# Fitting a minibinder to a viral tail protein

A surface that mixes aromatic rings with charged side chains poses a double problem: a binder must cover the nonpolar patches while leaving the polar groups between them with partners or access to water. The site considered here, on a tail protein from a viral metagenome, was such a surface, formed largely of strands and their connecting loops.

Target sequence, possibly a single domain of the protein: MVKSVERRYGWETTSFRNKEGVLHNTRGPAIKTDYGGGQWDRTWYASGLRHRAGGPAEENSDGRQWWYTHGKLHRTDGPAVTFPEGNAVGHQFWIDGVPYTKEAFDLQAALMNLQIA

Starting minibinder, 83 residues: MKQIYIDKLGDDFVDIIVIEDGEVISYRAAVELSKDNTLSVSRPRRAGSIEELSKEEAEEILEALKKWLKENGKEEIKLILIE

Backbone model:
Amino acid sequence: MVKSVERRYGWETTSFRNKEGVLHNTRGPAIKTDYGGGQWDRTWYASGLRHRAGGPAEENSDGRQWWYTHGKLHRTDGPAVTFPEGNAVGHQFWIDGVPYTKEAFDLQAALMNLQIA
Amino acid sequence: MKQIYIDKLGDDFVDIIVIEDGEVISYRAAVELSKDNTLSVSRPRRAGSIEELSKEEAEEILEALKKWLKENGKEEIKLILIE
């Protein structure tokens, strides 16, 4: 695993790559940037694809989150894209790279619960 | 259809949200406001990437920022893209 550090505009970006040269880290984010002043972002990659089990694969200090599985926006227990309260963009729902309205997502979640129970 | 929103203009950065083909991508650029009311803006970078946007893509974002400044009563601020 190869670590690289870049400094630009007073920002520090740390990245980790596997032997194939793609972003990859199984123990933490594969790329992270410290902007100073408590501002940061972090992104998880597995073999060059945005990916994290059990949490958002991209997040920042302001509370924004993107959930990815193998490079696709994906989350089955809530919105795959979330923003702090008051943000005009709003939350988005994605399963396996397919966007859903909240209503369609809630129906899909209800169907999944029937199959489990 | 591509939609560009200025999410936050801070003292030393600007956050941008781009919605294209249903996908939401967050970008950040470094900014510096000079005494002559010129706001210098770096090429934006997506979180989780070390590659900067092209000059053409950055100029689209600067046009959105210019509109945002006008809507927020700051039309006197001039924008330049840092080469």

Every structure and every effect on binding described here came from computation, not from experiment.

In the starting model, the binder's third strand lay along the target. Its V24 made a backbone hydrogen bond to target W66, while its R28 and A30 rested against an aromatic patch formed by target Y9, W11 and Y35. Binder D7 and D15 formed salt bridges with target R64. In a binder loop, R45 and E52 paired with target E6 and R8, and the backbones of A47 and G48 hydrogen-bonded to target R50 and Y45, respectively. Each variant was built from and compared with the reference, the best design so far, beginning with this one.

## I50->V

The loop substitution I50->V left predicted affinity essentially unchanged. Binder I50 had only grazed target E6, T13, R17 and I31, and valine, one carbon smaller, still brushed the last two. The starting design remained the reference.

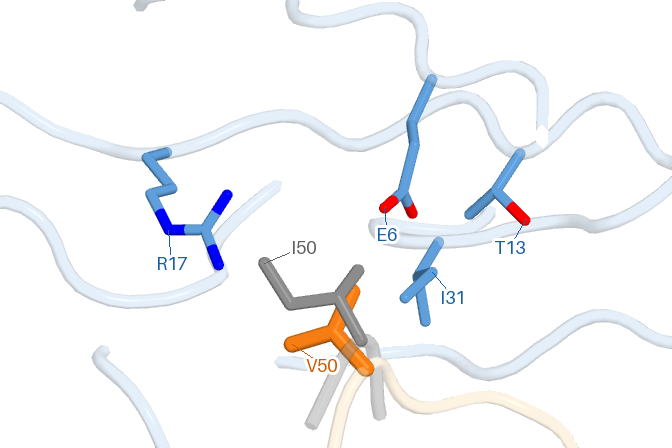
Binder I50->V, with the old side chain in gray, the new one in orange, and target E6, T13, R17 and I31 in blue. Each close-up shows one of several predicted models, with close polar atoms joined by dashes; the text follows the consensus of the predictions, so the two can differ.

## I17->E, I19->L and S26->E

A variant combining I17->E, I19->L and S26->E came out level with the reference in the prediction. Both new glutamates formed salt bridges with target R64, previously a hydrogen-bond partner of binder S26. In exchange, binder position 17 gave up target F83 and V89, position 19 lost target V89, and binder V24 lost target Q92. The added charge pairing may have offset the lost packing. The variant was not kept.

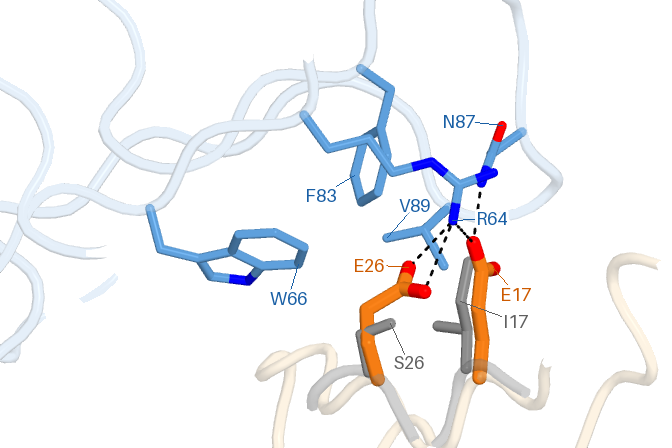
Binder S26->E and I17->E with target R64, W66, F83, N87 and V89.

## G48->L

With G48->L, predicted affinity was far lower. Binder G48 had bonded through its backbone to target Y45, but the variant could not be placed reliably on the target, so its contacts were unknown. Glycine takes little room and permits backbone angles that other residues resist, and either property may have mattered here. Glycine was retained.

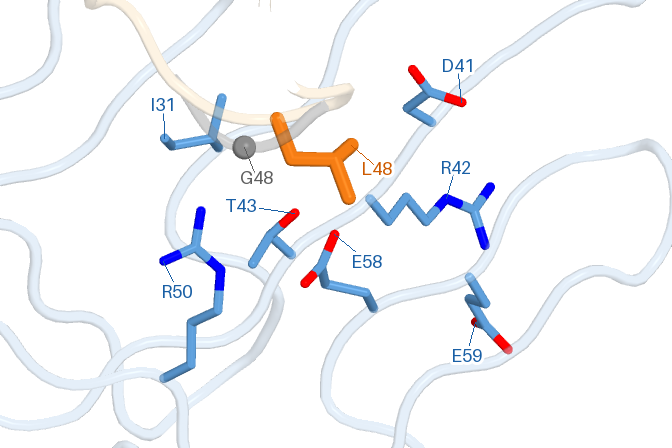
Binder G48->L among target residues including I31, D41, T43, R50 and E58.

## I19->V

Shortening a side chain in the binder's second strand, I19->V, made no appreciable difference to the prediction. Isoleucine had rested against target V89, which valine scarcely reached. This small hydrophobic contact therefore seemed to contribute little, and the reference stood.

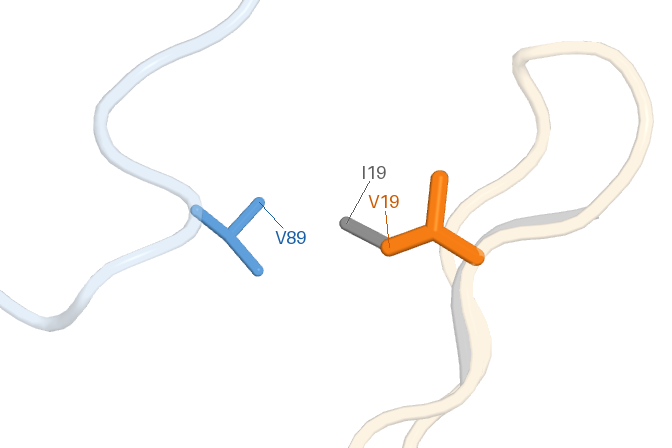
Binder I19->V beside target V89.

## I4->F

The I4->F variant had about the same predicted affinity as the reference. Neither side chain at this position in the binder's first strand made lasting contact with the target, so the aromatic ring added nothing to the interface. It was not carried forward.

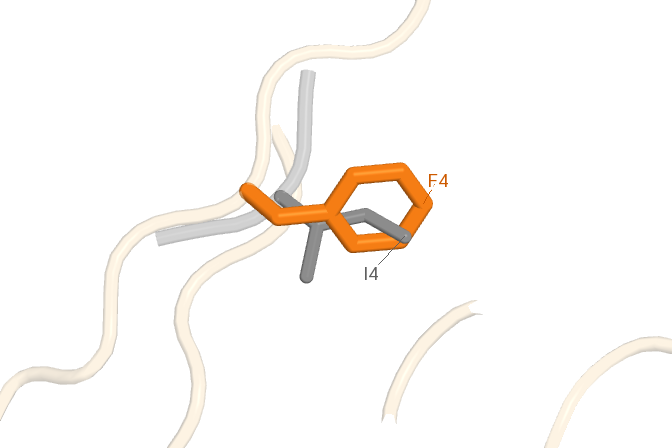
Binder I4->F, with no target residue near enough to be drawn.

## E23->F, A30->D and E52->L

Together, E23->F, A30->D and E52->L came out far behind in the prediction and were discarded. In the reference, binder E23 had skimmed target Y68, L73 and W94, binder A30 had lain against target Y9 and W11, and binder E52 had paired with target R8. The variant gave no trustworthy model of the complex. Aspartate at position 30 was a plausible cause, since a carboxylate is costly to strip of water against aromatic rings, but none of these substitutions was tested alone.

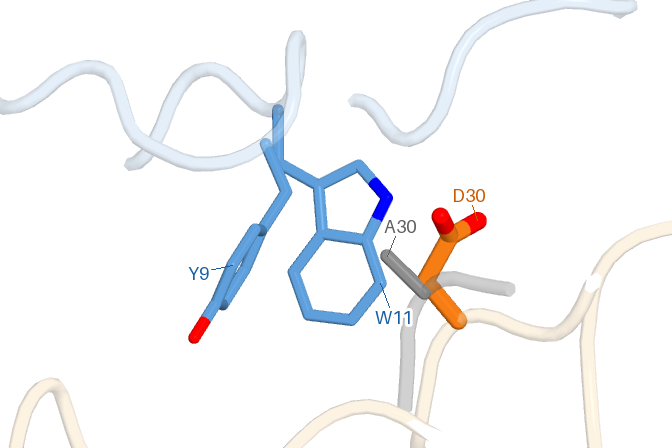
Binder A30->D with target Y9 and W11.

## G10->A

Predicted affinity held steady with G10->A. This binder loop position had no persistent target partner as either glycine or alanine, and the loop apparently accommodated the extra methyl group. The reference was unchanged.

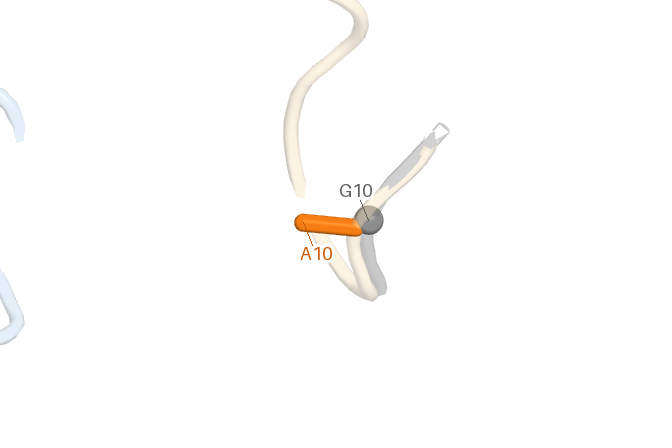
Binder G10->A, with no target residue within drawing range.

## V24->F, R28->V and R46->Y

The variant carrying V24->F, R28->V and R46->Y had lower predicted affinity. Binder F24 reached target L73 and W94 but left F83, and its backbone hydrogen bond moved from target W66 to Y68. Binder V28 still touched target W11 and Y35 but could not reproduce arginine's hydrogen bond to target Q39. Binder Y46 likewise lost arginine's bond to target Y68.

Elsewhere, new contacts appeared, including a salt bridge from binder K8 to target D62, while the bond from binder G48 to target Y45 disappeared. The gains apparently did not repay the disturbed hydrogen bonding, although no single substitution could be blamed. All three were dropped.

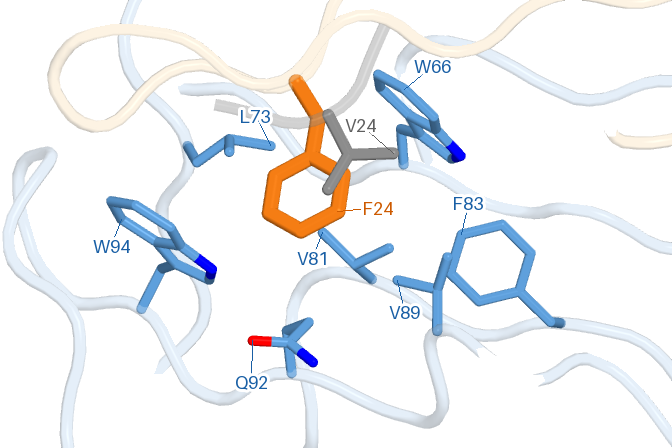
Binder V24->F with target W66, L73, V81, F83, V89, Q92 and W94.

## I19->K

Introducing a charge through I19->K left the variant even with the reference in the prediction. Lysine gave up isoleucine's contact with target V89 and only brushed target Q92. As with valine, the result suggested a tolerant position, and the reference kept I19.

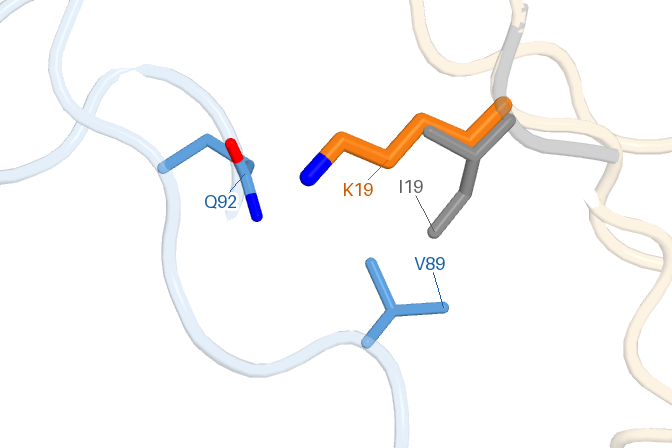
Binder I19->K near target V89 and Q92.

## E52->D

The E52->D variant came out ahead in the prediction and became the reference. Aspartate kept the negative charge but, being shorter, lost glutamate's salt bridge with target R8. Meanwhile, binder R45 settled against that arginine, and the backbone of binder G48 gained a hydrogen bond to target R50. The benefit may thus have come from a reseating of the loop more than from any contact made by D52 itself.

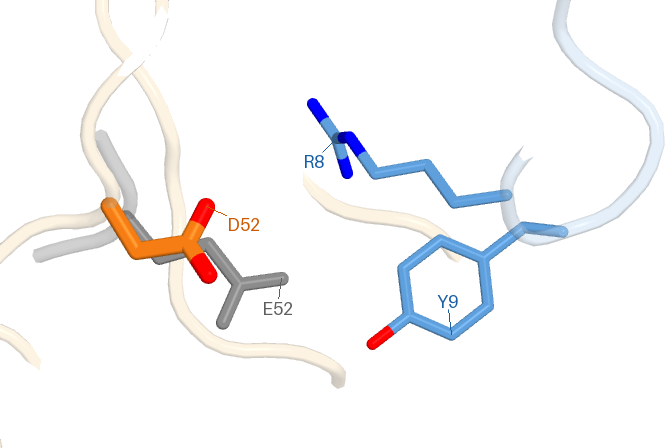
Binder E52->D with target R8 and Y9.

## R46->E

Reversing a charge with R46->E lowered predicted affinity. Binder R46 had lain against target R50, despite their like charges, and had hydrogen-bonded to target Y68. Glutamate replaced these contacts with a salt bridge to target R50, and binder D52 also paired with target R8. Arginines can stack through their flat guanidinium groups, and such packing, together with the hydrogen bond, may have been worth more than the charge pairs. The reference retained R46.

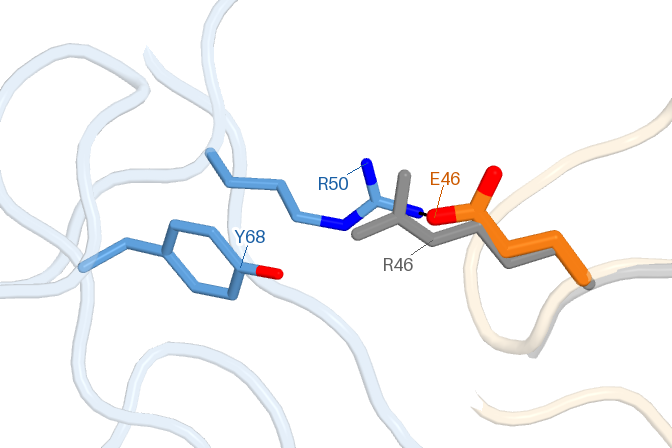
Binder R46->E with target R50 and Y68.

## R45->P

The R45->P variant fell far behind in the prediction and was set aside. Binder R45 had formed a salt bridge with target E6 and leaned on target R8, whereas proline found no stable partner. Changes spread well beyond the loop: binder D7 lost its salt bridge with target R64, and binder V24 lost its backbone bond to target W66, though it now lay against that residue. Proline restricts the backbone and lacks an amide hydrogen, so it may have distorted the loop and shifted the whole binder.

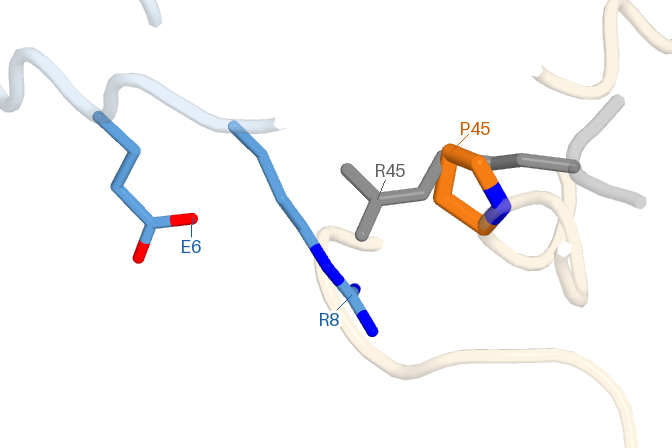
Binder R45->P with target E6 and R8.

## I50->V alongside D52

Made in the reference containing D52, I50->V gave higher predicted affinity and was carried forward. Isoleucine and valine both made only glancing contact with target R17 and I31, so the contacts did not explain the gain. The same substitution had been neutral in the starting design, which suggested that its effect depended on the nearby binder residue 52.

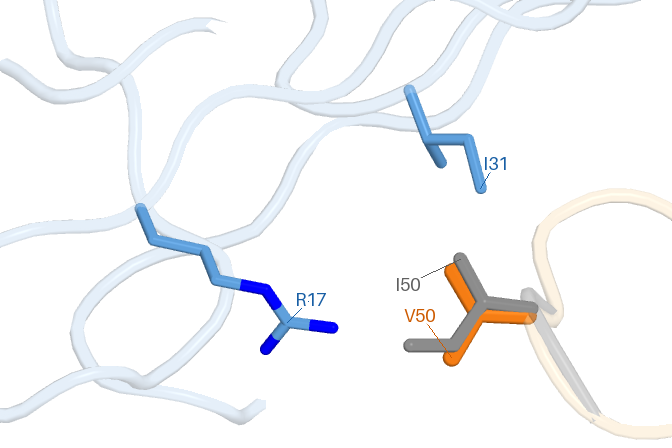
Binder I50->V with target R17 and I31.

## A30->P, R45->Q and I80->E

Combining A30->P, R45->Q and I80->E produced no clear change in predicted affinity, and the variant was not adopted. Binder P30 preserved alanine's contacts with target Y9 and W11. Binder Q45 left target E6 and R8 for W11, while binder position 80 stayed out of the interface. Other contacts were traded, with binder V24 gaining target L73 and V81 and binder G22 losing a backbone bond to target Q92.

Unless the accompanying substitutions compensated, the salt bridge to target E6 was dispensable. This supported a backbone explanation for the result of R45->P.

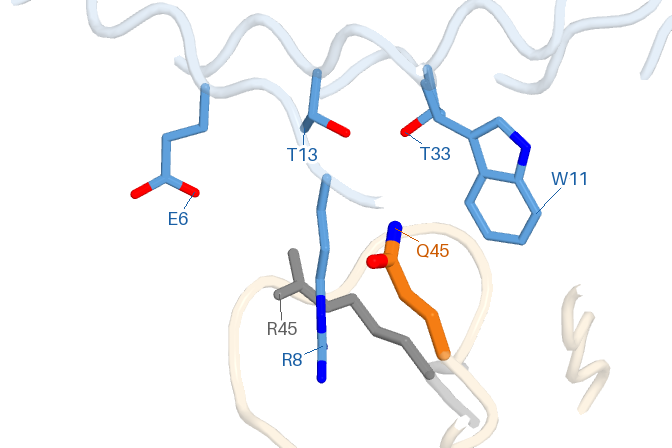
Binder R45->Q with target E6, R8, W11, T13 and T33.

## S49->I

Predicted affinity was lower with S49->I. Binder S49 had lightly touched target I31 and R50, and isoleucine added only a marginal contact with target Y45. Nearby, binder R46 lost its packing against target R50 and paired with target E58, while binder A47 met target D41. The bulky, branched side chain may have rearranged the loop without burying much of its own surface. Serine stayed.

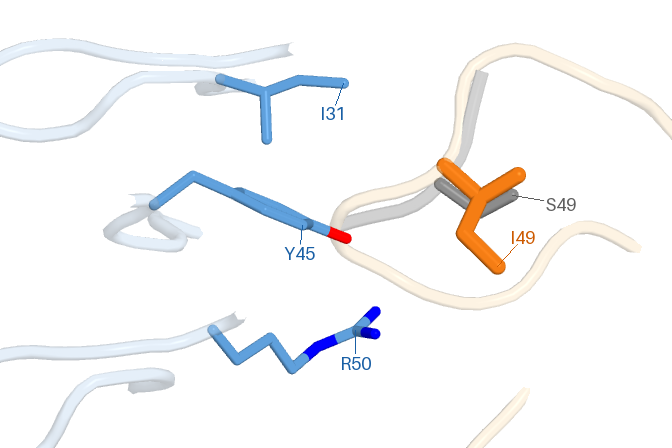
Binder S49->I with target I31, Y45 and R50.

## G48->N

The substitution G48->N put the variant far behind in the prediction. Asparagine kept the backbone bond to target Y45, pressed against target D41, T43 and E58, and hydrogen-bonded to the last two. However, binder A47 exchanged its backbone bond to target R50 for one to target Y35.

Both a polar and a nonpolar replacement had now been costly, suggesting that the loop depended on glycine's small size or backbone freedom more than it could profit from extra contacts. The reference kept G48.

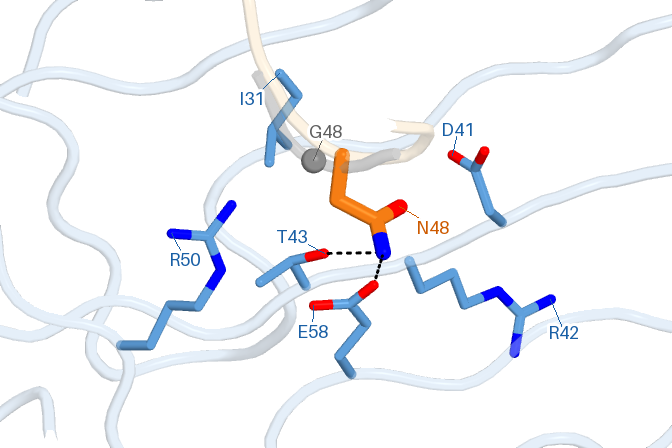
Binder G48->N with target I31, D41, R42, T43, R50 and E58.

## D21->Q, E23->A and I61->V

The variant with D21->Q, E23->A and I61->V came out ahead in the prediction and became the reference. Binder position 21 remained at the fringe of target W94. Binder A23 kept glutamate's contact with that tryptophan but lost target L73, and binder position 61, in the helix, made no lasting target contact. Elsewhere, binder I19 regained target V89, and binder D15 no longer sat close to the like-charged target D62.

Removing two carboxylates near an aromatic ring may have made that surface easier to bury, but the contributions of the three substitutions could not be separated.

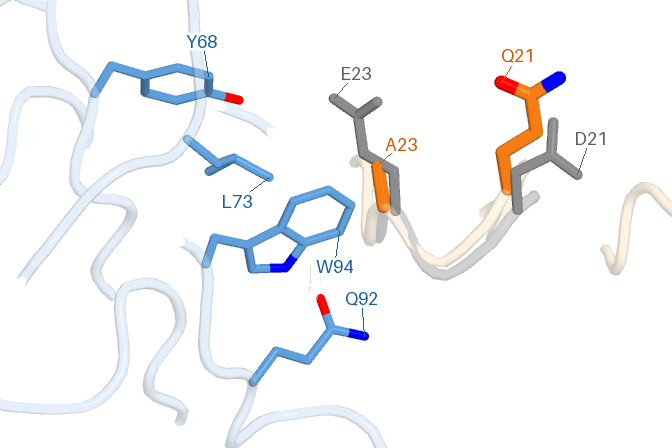
Binder E23->A and D21->Q with target Y68, L73, Q92 and W94.

## The design with D21->Q, E23->A, I50->V, E52->D and I61->V

This last reference was the best design overall. Its predicted affinity was far higher than that of the start, and its interface was modelled with confidence.

Final sequence: MKQIYIDKLGDDFVDIIVIEQGAVISYRAAVELSKDNTLSVSRPRRAGSVEDLSKEEAEEVLEALKKWLKENGKEEIKLILIE

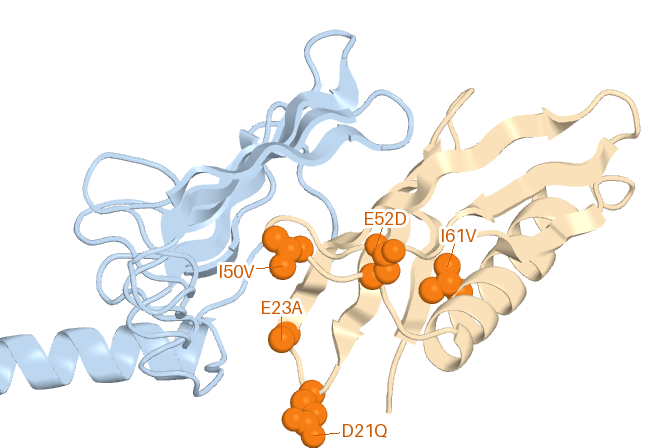
The whole final complex, with the target in pale blue, the binder in pale orange and the side chains that differ from the start as orange spheres.

## What the target asked of a binder

The predictions favored an interface carried by the binder's third strand and its loop at positions 45 to 48. Along the strand, compact side chains suited the target's rings: binder A23 against target W94, binder S26 against target W66, and alanine or perhaps proline at position 30 against target Y9 and W11. Binder V24 combined a backbone bond to target W66 with packing against target F83, V89 and Q92. The long binder R28 covered target W11 and Y35 while bonding to target Q39, and binder D7 supplied an acidic partner for target R64.

In the binder loop, the clearest preference was for glycine at 48, with the backbones of positions 47 and 48 bonded to target R50 and Y45. The predictions also favored arginine over glutamate at binder position 46, serine over isoleucine at 49, and the shorter aspartate at 52 together with valine at 50. Binder positions 4, 10 and 19 tolerated the substitutions tried.

The predictions argued against a side chain at 48, proline at 45 and, less certainly, acidic residues facing the aromatic rings from 21, 23 or 30. They also gave no reward for new salt bridges that displaced existing packing or hydrogen bonds.